# Side-chain substitutions in a minibinder for an Agrobacterium DUF6916 family protein

Target sequence: MTLDIATIRASLLQPYVGELFQMVHSPDLAIAVQLKRCSEFPEGKMQGTPRTPFSLEFEAEDETVPPFQWGDFSFFHPDVPAIGPVHVSRILNPTAPTRALFQVVFC

Starting binder sequence: HYSRSDKVLGLLFLNSAAYLVKSEKDAKEFAGRLYGFRKQNGLSEEQFRDFVKAQIYLIKKEPAFKNDKYLREFRKELKKILKQ

Predicted starting complex, target first:
Amino acid sequence: MTLDIATIRASLLQPYVGELFQMVHSPDLAIAVQLKRCSEFPEGKMQGTPRTPFSLEFEAEDETVPPFQWGDFSFFHPDVPAIGPVHVSRILNPTAPTRALFQVVFC
Amino acid sequence: HYSRSDKVLGLLFLNSAAYLVKSEKDAKEFAGRLYGFRKQNGLSEEQFRDFVKAQIYLIKKEPAFKNDKYLREFRKELKKILKQ
Repeated sequence: MTLDIATIRASLLQPYVGELFQMVHSPDLAIAVQLKRCSEFPEGKMQGTPRTPFSLEFEAEDETVPPFQWGDFSFFHPDVPAIGPVHVSRILNPTAPTRALFQVVFC
Repeated sequence: HYSRSDKVLGLLFLNSAAYLVKSEKDAKEFAGRLYGFRKQNGLSEEQFRDFVKAQIYLIKKEPAFKNDKYLREFRKELKKILKQ
């Protein structure tokens, strides 16, 4: 089951902080990631948008991931409807600099 | 004139861009990804253009970004988006 990207809210993902997801671009590119942070930005709400904007930060479980900077991925967890495809960007990981950290932003 | 909401979201993207954009090619490719972000979030033309304008403003004004040559290239690509 896949959620409508326009209706996903931070409250859906907050209970799963700390849990493992599969971040999937294609059958040949799937990365195990841990949801590290789910953050809301009420001050970032654009006029006319239906939700409080939020970000998800996913940390790669493995220290080695394929060399990409951004892409479209779907996220899978057994207890959560599939999320995506969504735009994912790598960001700096200050607490674990050798592990890839990925950001998804919803507005 | 830019709202606080455009500034907050713009900063999230620019921090990512400052980390990731290390060439003129990167600047072009990263700017092109904004169309995917618009589609993902259902942004109207007006909302999208305001978001792009806010990023241009922030690159020019924010101390963390204004001296970064690759963000200057990213700004040029953002201006091309607005001219379409």

The target is a DUF6916 family protein from Agrobacterium, possibly a single domain of it. The 84-residue binder lies across strands bearing the target's Trp70, Asp72, His87 and Val105, and reaches neighboring residues including Phe41, Met46, Arg51 and the terminal Cys107. Its first two helices make most of the contacts.

All structures and binding outcomes here are predictions, and none has been checked by experiment. Each mutant is built on, and compared with, the reference, meaning the best design so far. Substitutions carry forward only when a mutant becomes the reference.

## Mutant 1

Problem: What happens on changing leucine 20 to proline in the binder's first helix?

Solution: Computed binding stays about level, and the reference stands. Leucine lies against the target's Gln69, Trp70 and Arg90, and proline loses only Arg90. Proline usually disrupts helices, but this position is at the helix end, which may explain the tolerance.

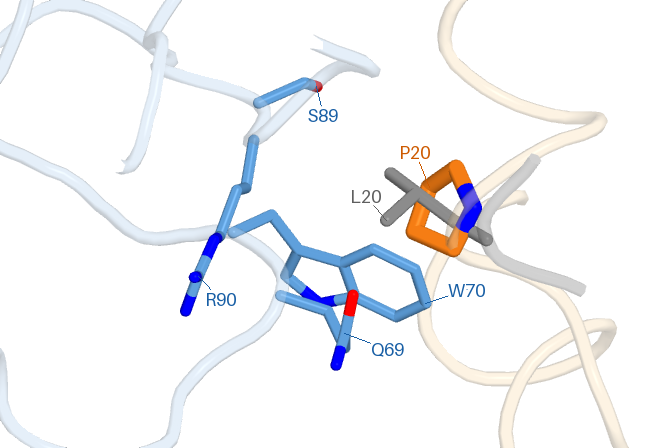
Leucine 20 to proline near target Gln69, Trp70 and Arg90, with the old side chain gray, the new one orange and target residues blue. Throughout, dashed lines are the polar contacts of just the one model drawn; some don't hold up in repeat predictions, and the text doesn't count them.

## Mutant 2

Problem: How does the binder respond to changing glutamine 40 to phenylalanine in its second helix?

Solution: The calculation disfavors it. Glutamine touches the target's Val86 and hydrogen-bonds to the backbone of His87 and Val105. A phenyl ring cannot make those bonds, a plausible cause, though the mutant cannot be placed reliably enough to tell.

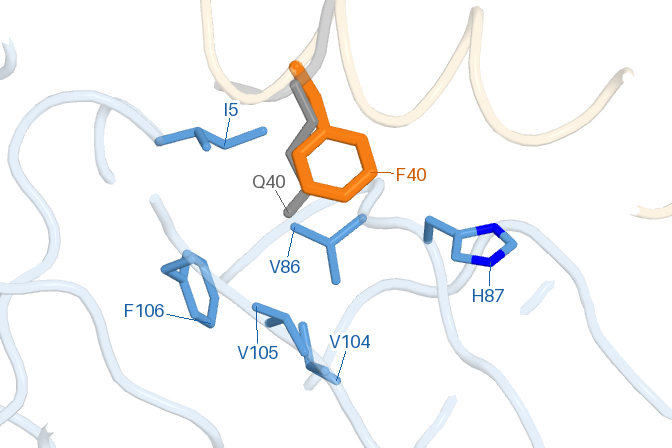
Glutamine 40 to phenylalanine beside target Val86, His87 and Val105.

## Mutant 3

Problem: In the binder's first helix, what comes of changing leucine 9 to glutamine?

Solution: Computed binding goes down. Leucine rests on the target's Met46 and Cys107, both largely nonpolar. The mutant's position on the target is uncertain, but a polar amide probably suits this greasy patch poorly.

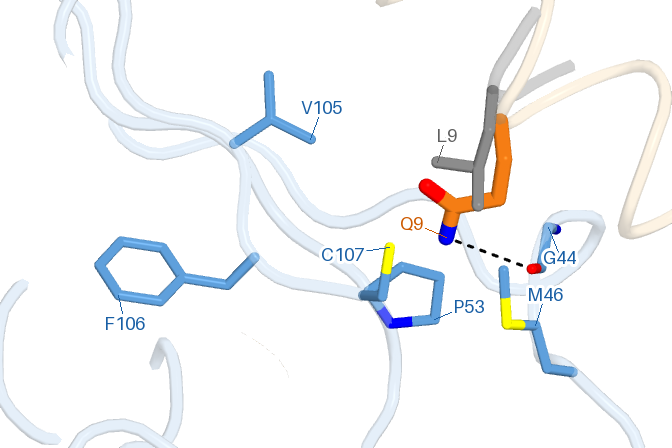
Leucine 9 to glutamine near target Met46, Pro53 and Cys107.

## Mutant 4

Problem: What is the effect of changing asparagine 41 to glutamine at the end of the binder's second helix?

Solution: Computed binding rises sharply, and this mutant becomes the reference. Asparagine hydrogen-bonds to the target's Arg51 and the backbone of Cys107. Glutamine, one methylene longer, keeps those bonds, adds one to the Val105 backbone and packs against Phe106. The extra reach seems to fit the amide better to this strand.

Nearby, the binder's Gln40 trades its bond to target Val105 for one to Asp72, while binder Leu12 and Ser16 gain hydrogen bonds to target Gln103.

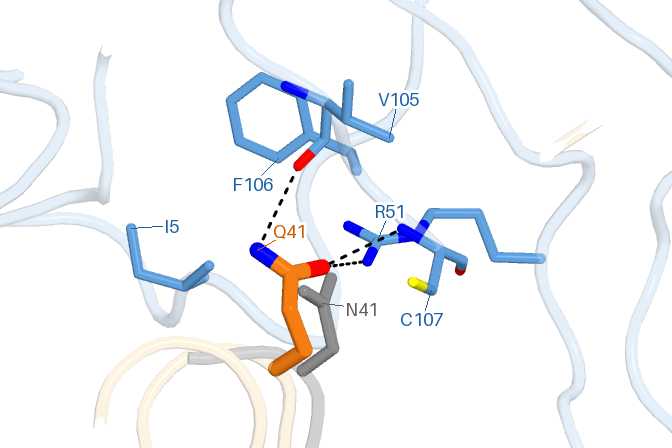
Asparagine 41 to glutamine with target Arg51, Val105, Phe106 and Cys107.

## Mutant 5

Problem: How does changing arginine 33 to phenylalanine in the second helix affect the binder?

Solution: It is strongly disfavored by the calculation. Arginine lies along the target's Trp70, Gly71 and His87, hydrogen-bonds to His87 and the Gly71 backbone, and forms a salt bridge with Asp72. Phenylalanine touches Trp70, His87 and Ser89, but ring packing apparently cannot replace the polar interactions.

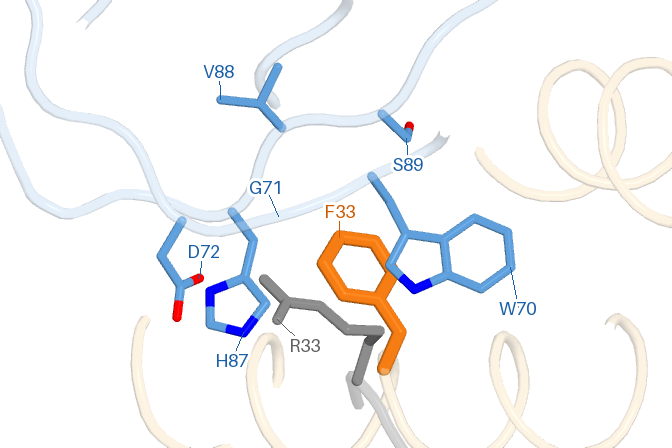
Arginine 33 to phenylalanine among target Trp70, Gly71, Asp72 and His87.

## Mutant 6

Problem: What follows from changing phenylalanine 13 to leucine in the binder's first helix?

Solution: Computed binding drops. In the reference, the ring meets the target's His87, whereas leucine makes no lasting contact with the target. The binder's Phe37 also loses target Val105. The larger side chain probably bridges a gap that leucine leaves open.

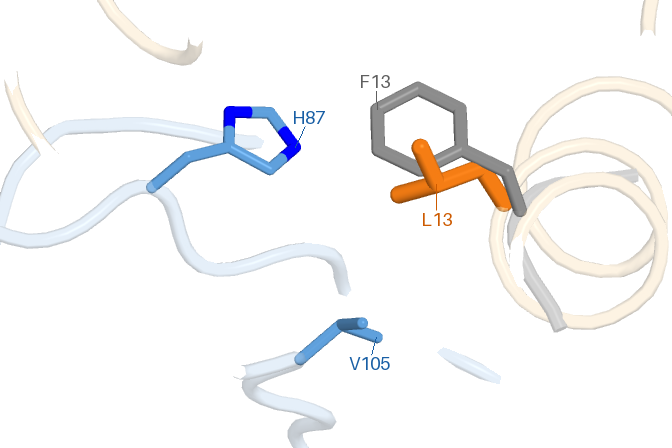
Phenylalanine 13 to leucine near target His87 and Val105.

## Mutant 7

Problem: What does changing the binder's arginine 33 to leucine do?

Solution: Computed binding falls steeply. Leucine still touches the target's Trp70 and His87, but the salt bridge to Asp72 and the hydrogen bonds to Gly71 and His87 disappear. As with phenylalanine, nonpolar contact alone seems insufficient here.

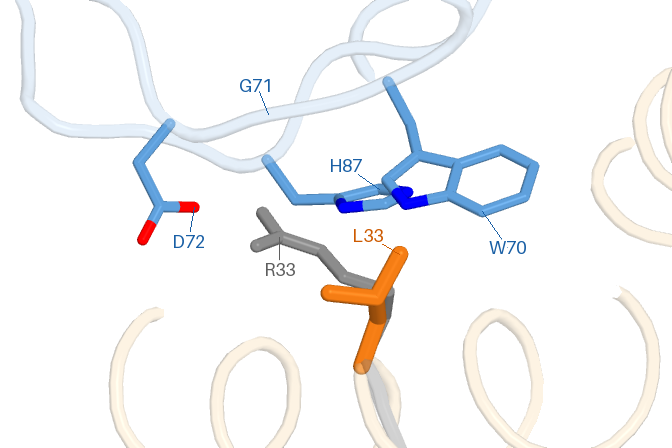
Arginine 33 to leucine beside target Trp70, Asp72 and His87.

## Mutant 8

Problem: How does the binder fare on changing phenylalanine 30 to tryptophan in its second helix?

Solution: The calculation disfavors this substitution. Tryptophan keeps phenylalanine's contacts with the target's Trp70 and Ser89 and adds His87, but the binder's Phe37 loses target Val105. The bigger ring may nudge the helix out of place, so an added contact need not be a gain.

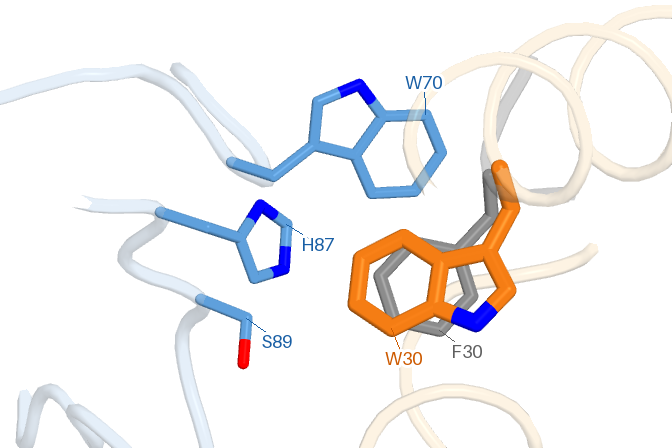
Phenylalanine 30 to tryptophan against target Trp70, His87 and Ser89.

## Mutant 9

Problem: What results from changing both arginine 4 to leucine in the binder's first helix and phenylalanine 37 to leucine in its second?

Solution: Computed binding goes down a long way. In the reference, Arg4 only grazes the target's Glu43, while Phe37 covers target Val105 and Cys107. Losing the ring is a plausible cause, but the mutant has no dependable modelled pose, and neither substitution is tried alone.

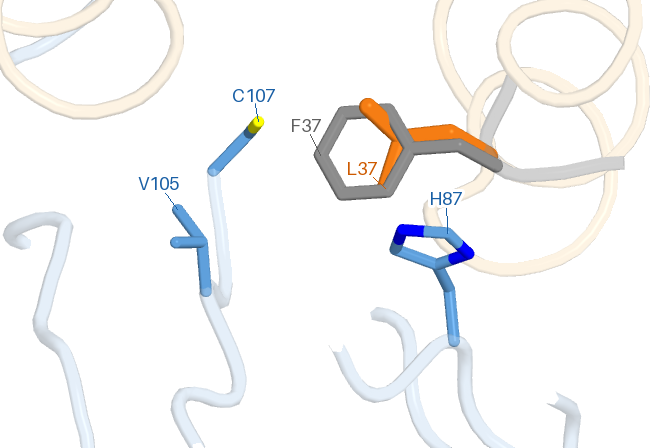
Phenylalanine 37 to leucine near target His87, Val105 and Cys107.

## Mutant 10

Problem: Near the end of the binder's first helix, what is the effect of changing tyrosine 19 to histidine?

Solution: The result is lower computed binding. Tyrosine spans the target's Arg90, Ile91 and Leu92, while the smaller, more polar histidine reaches only Leu92. The binder's Ser16 also loses hydrogen bonds to target Ser89 and Gln103. A broad ring may help seat this end of the helix.

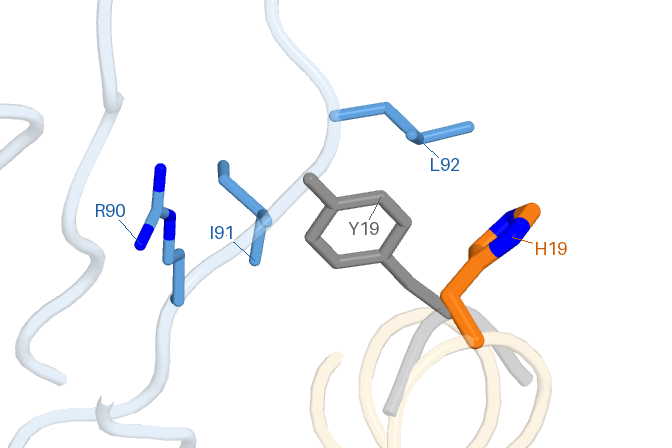
Tyrosine 19 to histidine beside target Arg90, Ile91 and Leu92.

## Mutant 11

Problem: What happens on changing leucine 12 to tyrosine midway along the binder's first helix?

Solution: The calculation heavily disfavors it. Leucine sits against the target's Phe41 and Val105, with a backbone hydrogen bond to Gln103. Tyrosine retains only Phe41, and binder Leu9 and Phe37 lose target Pro53 and Val105, respectively. The long, rigid side chain is probably too bulky for this space.

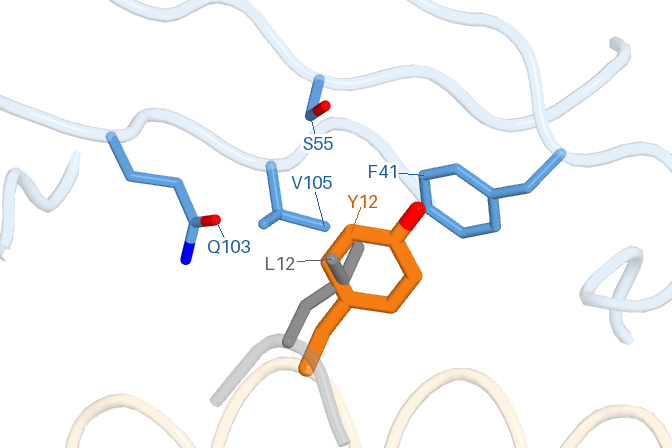
Leucine 12 to tyrosine among target Phe41, Gln103 and Val105.

## Mutant 12

Problem: What comes of changing the binder's glutamine 40 to threonine?

Solution: Computed binding goes down markedly. Glutamine now hydrogen-bonds to the target's Asp72 and His87 backbone and touches Val86. Threonine merely brushes target Ile5, Ala6 and Pro85. Taken with the phenylalanine mutant, this suggests that the position needs both length and a polar tip.

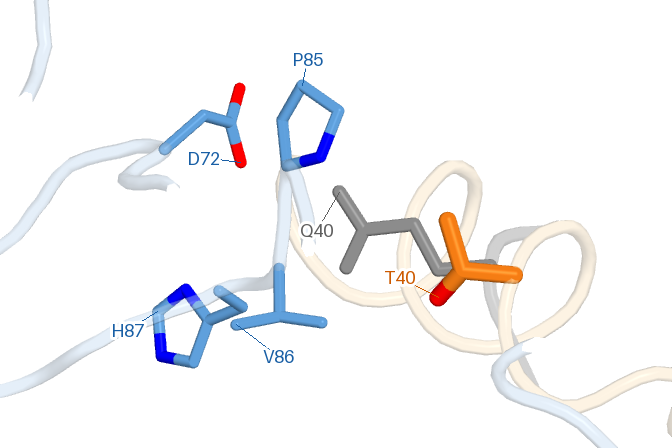
Glutamine 40 to threonine near target Asp72, Pro85, Val86 and His87.

## Mutant 13

Problem: How does the binder respond to changing arginine 33 to aspartate?

Solution: This substitution is strongly disfavored by the calculation. Aspartate keeps contact with the target's Trp70 and a hydrogen bond to His87, but loses Gly71 and the Asp72 salt bridge, and may repel Asp72. All the replacements tried here lack arginine's reach and positive charge, the likely common cause.

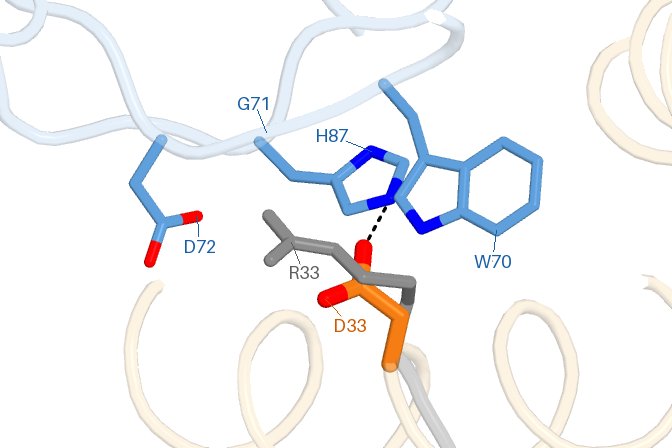
Arginine 33 to aspartate with target Trp70, Gly71, Asp72 and His87.

## Mutant 14

Problem: What does changing asparagine 15 to arginine in the binder's first helix do?

Solution: Computed binding goes up, making this mutant the reference, with Gln41 retained. Asparagine has no consistent partner on the target. Arginine forms a salt bridge with target Glu57, hydrogen-bonds to Gln103 and rests on Ile91. Its long chain and charged tip appear well matched to this mix of nonpolar and polar neighbors.

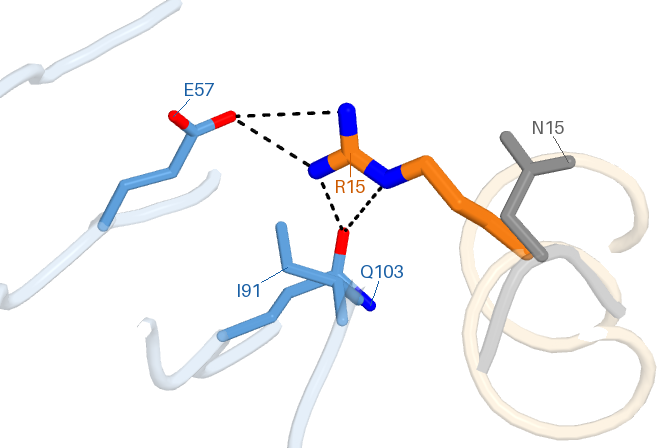
Asparagine 15 to arginine near target Glu57, Ile91 and Gln103.

## Mutant 15

Problem: What follows from changing serine 16 to asparagine in the binder's first helix?

Solution: There is a large fall in computed binding. Serine hydrogen-bonds to the target's Ser89, Gln103 and Arg90 backbone. Asparagine keeps only the Gln103 bond, though it still touches Ser89. Binder Leu12 also loses its bond to target Gln103, and binder Phe13 leaves target His87, suggesting that the larger side chain pushes the helix away.

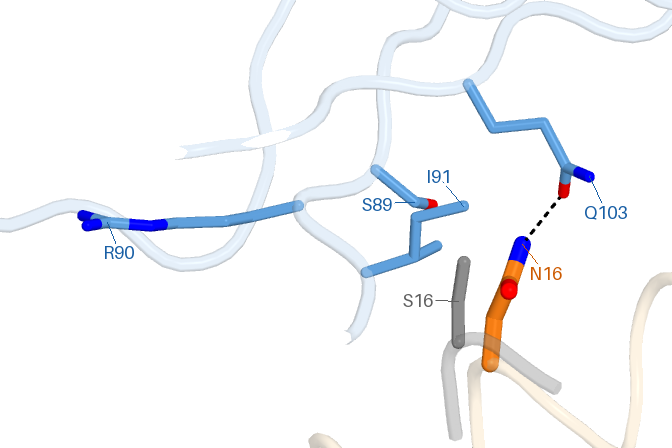
Serine 16 to asparagine among target Ser89, Arg90 and Gln103.

## Mutant 16

Problem: How does changing phenylalanine 30 to alanine affect the binder?

Solution: Computed binding is essentially unchanged, so the reference stays. Alanine keeps the target's Trp70 and loses Ser89, while binder Phe13 gains target Val105 and binder Asp26 bonds to target Gln69. Considering tryptophan too, this position seems to tolerate lost bulk better than added bulk.

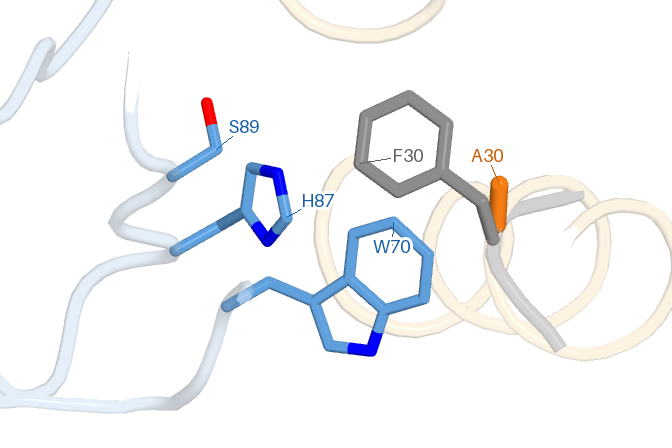
Phenylalanine 30 to alanine beside target Trp70, His87 and Ser89.

## Mutant 17

Problem: What is the effect of changing leucine 43 to valine in the loop after the binder's second helix?

Solution: Computed binding drops sharply. Both residues touch the target's Met46 and Cys107, so their own contacts do not explain it. However, binder Leu9 loses target Cys107 and binder Phe51 loses target Met46, hinting that the shorter, beta-branched valine disturbs the surrounding nonpolar cluster.

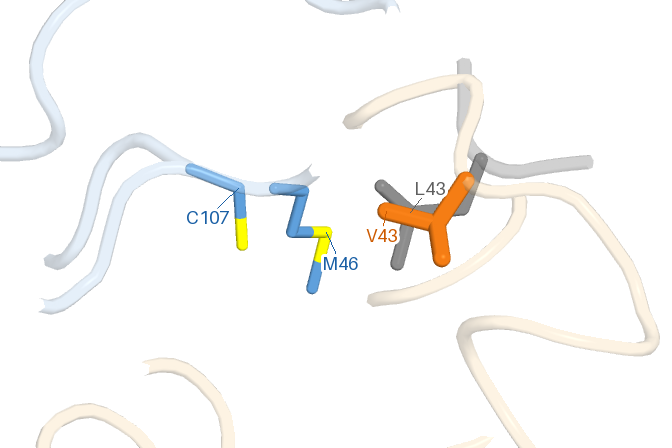
Leucine 43 to valine against target Met46 and Cys107.

## Mutant 18

Problem: What results from changing both serine 16 to glycine and leucine 20 to glycine in the binder's first helix?

Solution: The pair is favored by the calculation, and the mutant becomes the reference. Gly16 gives up serine's hydrogen bonds and only skims the target's Ser89, Arg90 and Ile91. Gly20 keeps a backbone bond to target Gln69 but sheds leucine's packing on Gln69, Trp70 and Arg90.

Meanwhile, binder Tyr19 gains a hydrogen bond to target Arg90, and binder Val21 and Phe30 gain contacts with target Trp70 and His87, respectively. Removing bulk may let the helix settle closer, consistent with crowding by asparagine at position 16. Neither glycine is tried alone, so the credit cannot be divided.

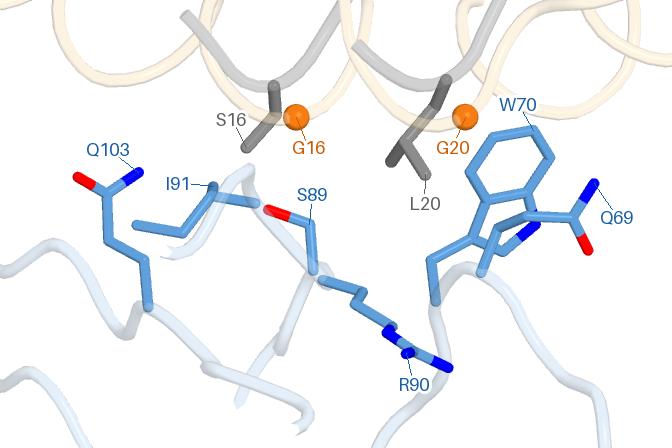
Serine 16 to glycine and leucine 20 to glycine near target Gln69, Trp70, Ser89 and Arg90.

## The resulting design

The best design overall carries asparagine 41 to glutamine, asparagine 15 to arginine, serine 16 to glycine and leucine 20 to glycine. Its computed binding is far above that of the starting binder, and its interface is predicted with confidence.

Final binder sequence: HYSRSDKVLGLLFLRGAAYGVKSEKDAKEFAGRLYGFRKQQGLSEEQFRDFVKAQIYLIKKEPAFKNDKYLREFRKELKKILKQ

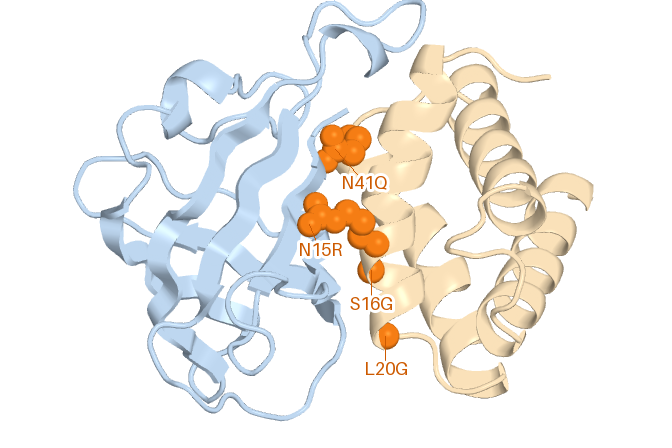
The whole final complex, with the target pale blue, the binder pale orange and side chains that differ from the start as orange spheres.

## What this target wants

The predictions favor long polar side chains that reach specific partners. Binder Arg33 and Arg15 pair with target Asp72 and Glu57, respectively. Binder Gln40 bonds to target Asp72 and the His87 backbone, and binder Gln41 to target Arg51 and the backbone of Val105 and Cys107.

They also favor closely fitted nonpolar groups: leucines at binder positions 9 and 43 against target Met46 and Cys107, and at 12 against target Phe41 and Val105. Aromatic rings suit binder position 13, by target His87, and position 19, along target Arg90 to Leu92. Binder Phe37 is probably worth keeping, although its role is never isolated. Glycines at binder positions 16 and 20 are favored as a pair.

In the binder, the predictions argue against extra bulk at 12, 16 and 30, smaller side chains at 13, 19 and 43, a polar amide at 9, and any replacement that sacrifices the charge at 33 or the long hydrogen-bonding reach at 40 and 41.